Student: What surface does this minibinder cover on its target, the arginine regulator from Bacillota?

Target: MSNLEKSLRHEVILDIIESKCICKQEELIIELKECGINVTQATLSRDLHEMNIIRKSFENHEHRYIVTKEDKFIKKFKNIFKSSVRSISMQEYFISVNTLDGMASLIGEFIDRLGDGRIAGTVAKKNHILVLCRSVNATQQIFKELDSLRV

Starting binder: NNESDANLTSEELIKMAEIAKKLAQKAKERLKAPGAKPISMDRIAGYYEVYLQLFKLADPDDKELQKILDEIIEILQEVFEENKKVEKAAQ

Predicted complex (target, then binder):
Amino acid sequence: MSNLEKSLRHEVILDIIESKCICKQEELIIELKECGINVTQATLSRDLHEMNIIRKSFENHEHRYIVTKEDKFIKKFKNIFKSSVRSISMQEYFISVNTLDGMASLIGEFIDRLGDGRIAGTVAKKNHILVLCRSVNATQQIFKELDSLRV
Amino acid sequence: NNESDANLTSEELIKMAEIAKKLAQKAKERLKAPGAKPISMDRIAGYYEVYLQLFKLADPDDKELQKILDEIIEILQEVFEENKKVEKAAQ
């Protein structure tokens, strides 16, 4: 199975269980089929396990699938940065990041959400991000760290 | 585990891109509805990751697929911006 097929299927599974009260794998298979995705019960069971999706009992004896909380934000940032950044440079207090079209705002948001005290903020426009750092030394440190993600 | 990304046909990629586009459009509509709640950045990042995988596999000369990809990234940018508005309103 391809990484793309699995990634897409997982995102659709998440959309379905967040949008609807699903309590059986059969229901989820039907919903996936309506989205154009055909899976066996064995494949779906493995997906749910990999995604940390459990069937939780609620009051009134209802059961439905939920995602147990796990924040994978930082791992996704690293993967997206590596895949979408074309070049990076620095001057004085600024780091300039060039990205694939349409990726700059997301990457700028990732950087802002890191909560790094050495960074004052970001400005993103189309395929370019300016990262404002609080000192020249901070700029050099942050540049080295961001550049290391491109390896 | 019987298929790899390298074995995907143009037709299969277009089908998956259409599914990804529909997913992004549903997220956009959800965020614009009255009383919308923000989508986590983890989920938004997941949408972008699917786009990036499609982008990497797509033949640059496949005009039909490239058009769908352009639509997806445009919708994702709208989802991103609308989500920021919803997050701000929830604070």

Tutor: It covers the target's first helix, including L4, L8 and D15, and a neighboring face containing K76, I80, M103 and L106. Every structure and binding effect here is computed, not measured. Changes always name binder residues, and the partners they touch belong to the target.

Student: L8 rests on target L4, K26 pairs with D15, and E87 with R113. Does a candidate with L8N, K26S and E87W retain less affinity?

Tutor: Yes, less is predicted. The hydrophobic contact and both salt bridges disappear, and any of these losses could matter.

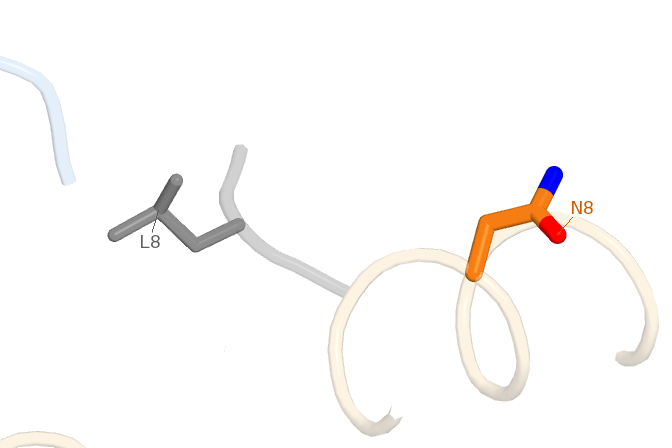
L8N, with no target residue near enough to draw; close-ups show old side chains gray, new ones orange and target residues blue. Only one of the repeated predictions is pictured each time, with dashes for its possible hydrogen bonds; the discussion ignores those that don't recur across predictions.

Student: D5 hydrogen-bonds to target S2, N3 and L4, L54 touches L4, and E81 grazes S105. Would D5V, L54M and E81R tighten or loosen the grip?

Tutor: Neither, the predictions suggest. M54 still meets L4, while V5 and R81 lack steady partners, so D5's bonds seem dispensable.

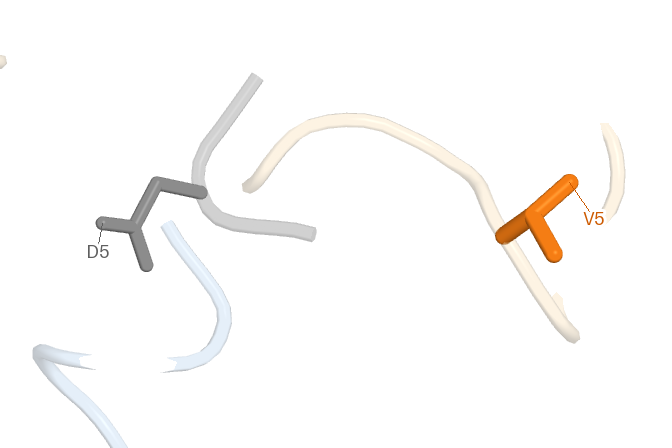
D5V, with no target residue close enough to show.

Student: N1 has no steady partner, D42 pairs with K76, and V50 touches S7 and L8. Are N1H, D42E and V50I likely to hurt?

Tutor: No, predicted binding holds. E42 loses the salt bridge, but binder E49 forms one with K76, perhaps compensating. I50 also reaches E11.

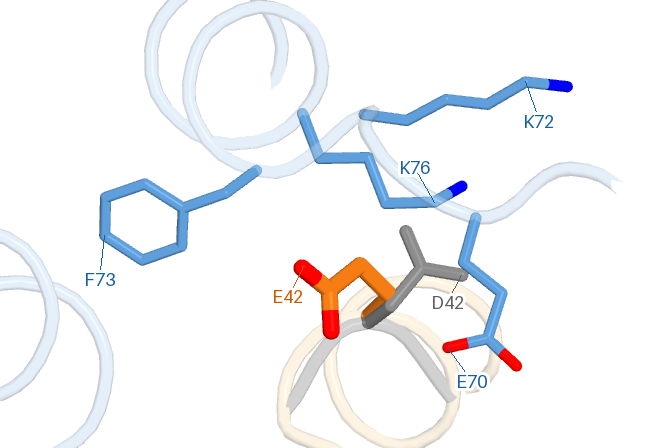
D42E near target F73 and K76.

Student: A20 grazes target L8, and L52 sits against I80, S84 and M103. Imagine A20R with L52I: how would affinity compare?

Tutor: Predicted affinity is lower. I52 trades S84 for S83, and R20 only skims L8 and E11. Isoleucine's branching may fit poorly, or arginine may dislike its greasy neighbor.

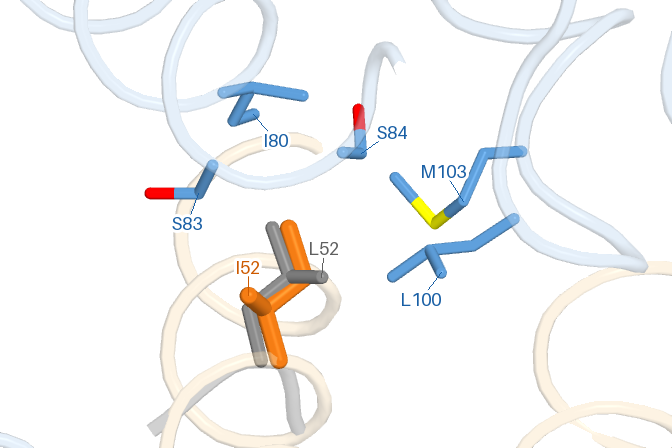
L52I beside target I80, S83, S84 and M103.

Student: S4 brushes S2, D5 has its hydrogen bonds, and Q77 touches G102. Are S4H, D5Y and Q77H harmful or helpful?

Tutor: Harmful, by prediction. None of the new rings finds a steady partner. Losing D5's bonds was tolerated before, so the cause is unclear.

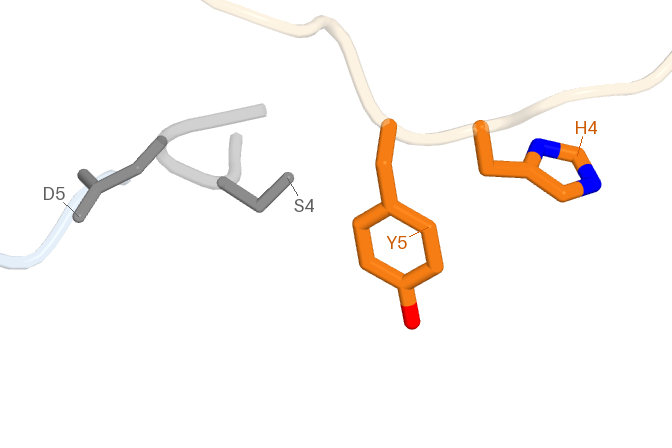
D5Y and S4H, with no target residue within drawing range.

Student: N1 is free, A20 grazes target L8, and F55 touches L100. Does the N1D, A20I, F55Y candidate retain less affinity?

Tutor: No, computed affinity is similar. I20 settles against L8 and Y55 adds a hydrogen bond to R86, without evident benefit. We keep the starting design.

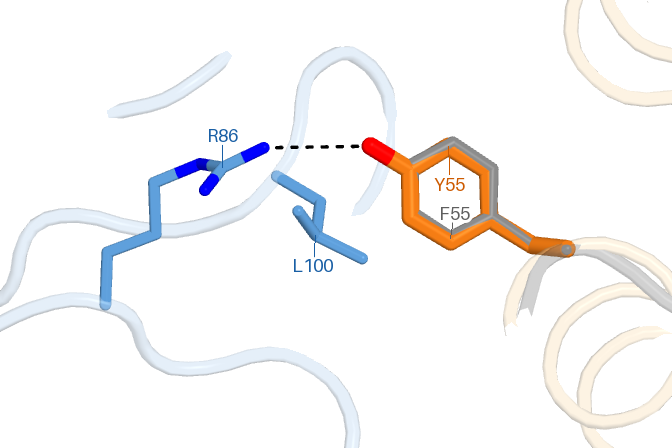
F55Y with target R86 and L100.

Student: V50 touches S7 and L8, and I73 touches G102. Would V50Y and I73L tighten or loosen the grip?

Tutor: They are predicted to tighten it, giving a new working design. Y50 also reaches L4 and hydrogen-bonds to its backbone, while L73 keeps G102. Either change could be responsible.

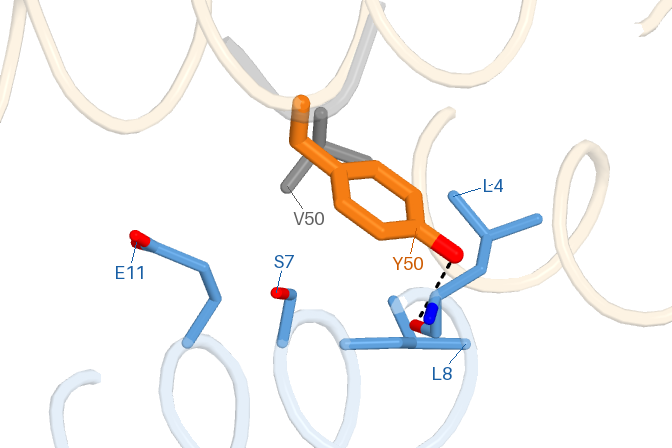
V50Y among target L4, S7, L8 and E11.

Student: D42 pairs with K76, F80 lies on S105, L106 and E109, and N83 has no steady partner. Are D42T, F80L and N83T likely to hurt?

Tutor: No, they should help, by prediction, and all are carried forward. T42 still touches K76, whose salt bridge passes to binder E49. L80 keeps the same partners and may fit them more comfortably.

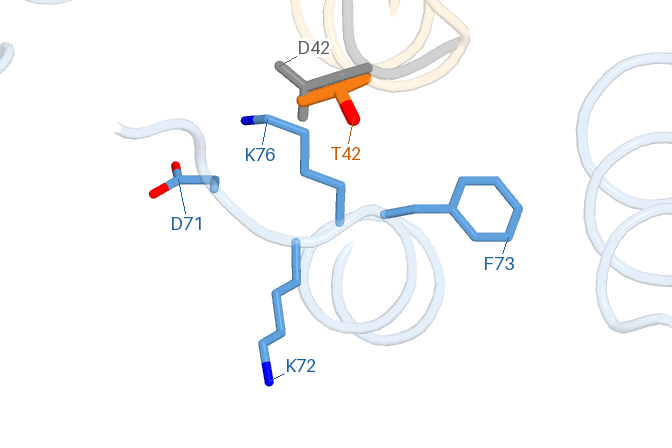
D42T near target D71 and K76.

Student: Y48 touches M103 and L106, Y50 has its backbone bond, and Q53 touches L4. Imagine the working design with Y48F, Y50V and Q53M: how would affinity compare?

Tutor: Modelled affinity is higher, so this becomes the working design. F48 keeps its partners and M53 spans L4 and S7; less polar side chains plausibly suit these largely hydrophobic patches. V50 gives up the backbone bond, so tyrosine seems unnecessary here.

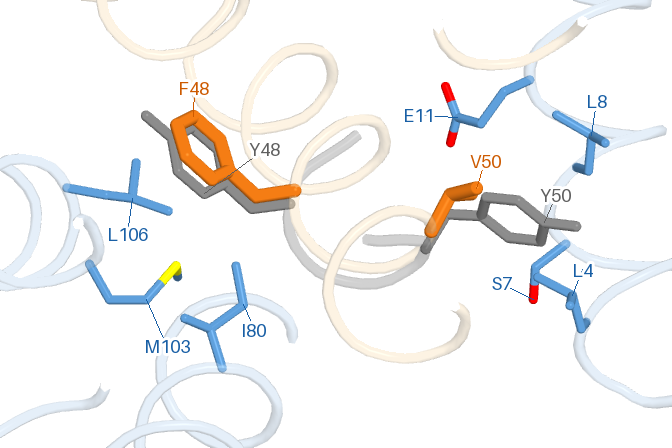
Y50V and Y48F with target L4, S7, L8, M103 and L106.

Student: S4 brushes S2, Y47 brushes E11, and Q77 hydrogen-bonds to G102's backbone. Are S4E, Y47M and Q77N harmful or helpful?

Tutor: Neither, in the predictions, so none is kept. N77 preserves that bond and M47 remains peripheral. E4 bonds to the backbone of M1 and S2, a chain end perhaps too mobile to reward it.

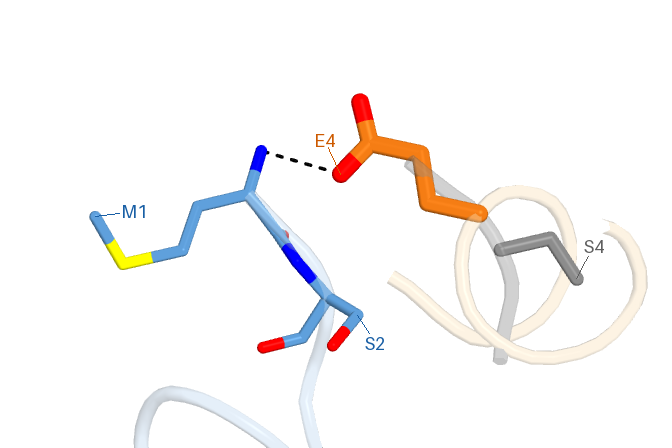
S4E beside target M1 and S2.

Student: S4 brushes S2, L8 rests on target L4, and K37 is free. Does the S4E, L8K, K37Q candidate retain less affinity?

Tutor: Yes, predicted affinity falls. E4 bonds as before, while K8 leaves L4 for a salt bridge with E5. Both candidates that replace binder L8 fare worse, suggesting its hydrophobic contact matters.

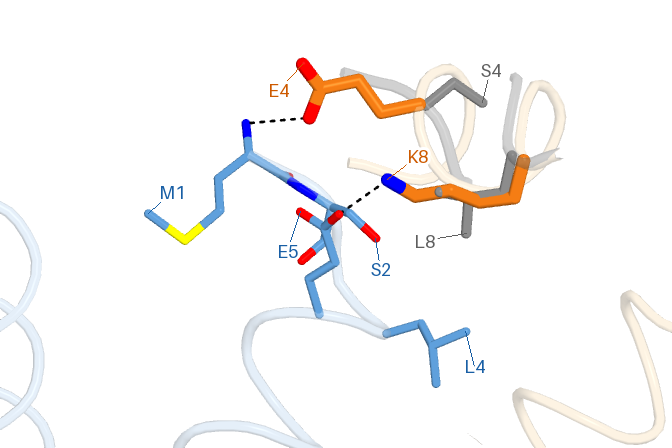
L8K and S4E with target M1, S2, L4 and E5.

Student: S4 brushes S2, and K15 hydrogen-bonds to G36's backbone. Would S4E with K15R tighten or loosen the grip?

Tutor: Neither, as modelled. E4 again reaches M1 and S2, and R15 only skims G36. Both contacts may be minor, or the effects may cancel.

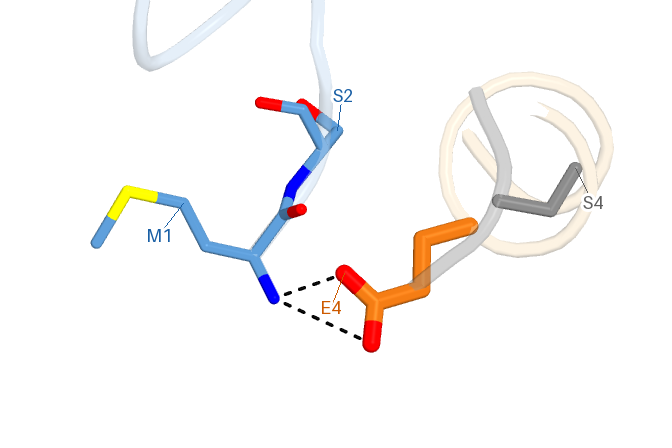
S4E next to target M1 and S2.

Student: R30 pairs with D15, E49 pairs with K76 and touches I80, and V50 touches S7 and L8. Are R30I, E49R and V50I likely to hurt?

Tutor: Yes, the predicted loss is large. Both salt bridges vanish, R49 turns to S7, and binder L52 loses I80. Since I50 was tolerated earlier, the charge changes are likelier causes; target K76 would repel arginine.

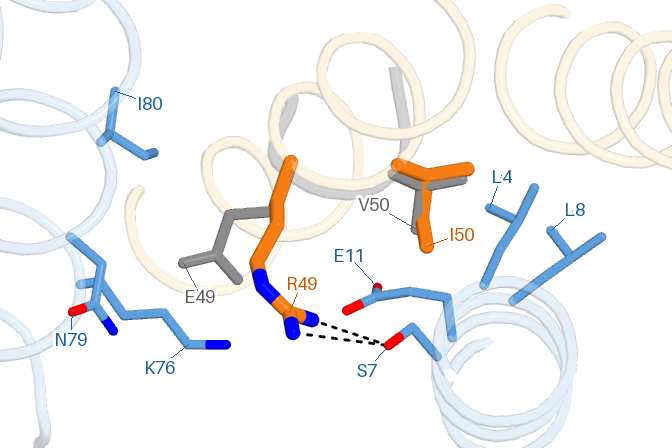
V50I and E49R with target S7, L8, K76 and I80.

Student: E3 grazes N3, I44 grazes L106, and A45 sits against K76 and F110. Imagine E3F, I44M and A45Q: how would affinity compare?

Tutor: Computed affinity is far lower. F3 and M44 lack steady partners, while Q45 adds F73 and I80. Despite bonding to F73's backbone, this larger, polar side chain may crowd a mostly hydrophobic spot.

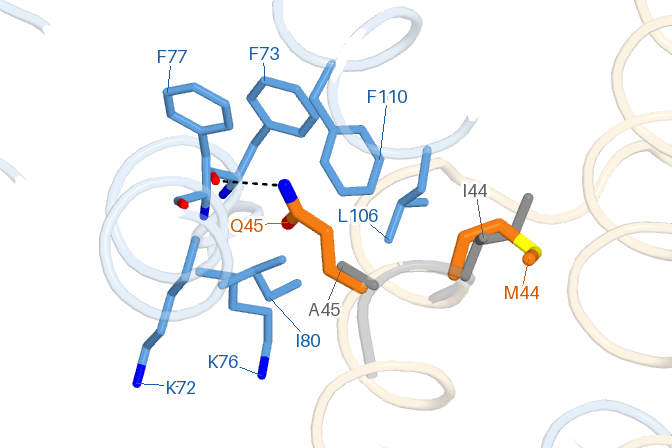
A45Q and I44M near target F73, K76, I80, L106 and F110.

Student: D5 bonds to the target's tip, M16 covers L4, E5 and L8, and I19 touches L8, G36 and I37. Are D5S, M16Y and I19D harmful or helpful?

Tutor: Harmful, the predictions say. S5 disengages, Y16 keeps its partners, and D19 only skims L8 and C35. A charge probably suits that greasy patch poorly. Binder L8 also loses L4.

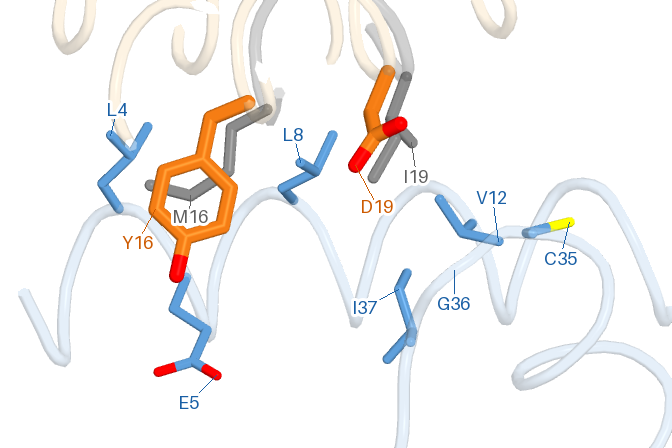
M16Y and I19D with target L4, E5, L8, C35 and I37.

Student: G46 grazes E11 and K76, E49 pairs with K76, and L52 touches I80, S84 and M103. Does the G46S, E49V, L52A candidate retain less affinity?

Tutor: Yes, far less is predicted. S46 hydrogen-bonds to E11 and K76, but V49 cannot form the salt bridge and A52 reaches only M103. Lost charge pairing and packing probably outweigh the new bonds.

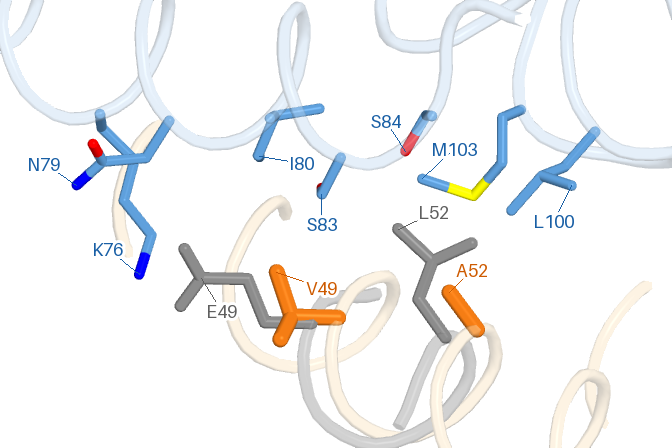
L52A and E49V with target K76, I80, S84 and M103.

Student: Which design is best overall, and what does this target want?

Tutor: The working design carrying D42T, Y48F, Q53M, I73L, F80L and N83T, which is predicted to bind far better than the start.

Final binder: NNESDANLTSEELIKMAEIAKKLAQKAKERLKAPGAKPISMTRIAGYFEVYLMLFKLADPDDKELQKILDEILEILQEVLEETKKVEKAAQ

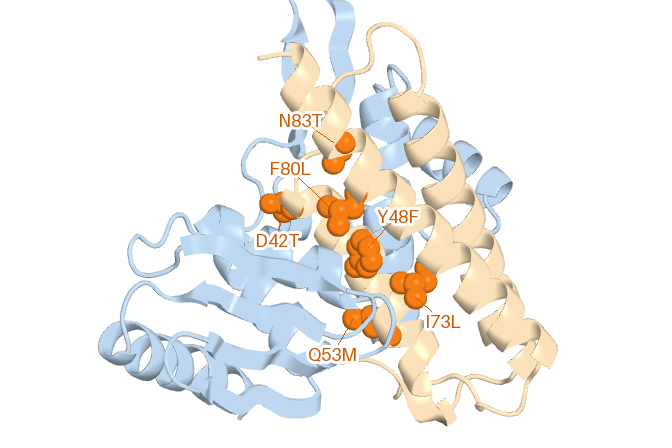
The final complex, with the target pale blue, the binder pale orange and side chains differing from the start as orange spheres.

Tutor: Changes came in groups, so individual roles are inferred. The predictions favor hydrophobic binder residues at 8, 16, 19, 50 and 53 around target L4 and L8, and F48, L52 and L80 on the I80, M103 and L106 face. They favor a small residue at 45, glutamate at 49 for target K76, and positive charges at 26 and 30 for D15. They argue against polar replacements at 8 or 19, bulk at 45, shrinking L52, and counting on extra hydrogen bonds to the target's tip.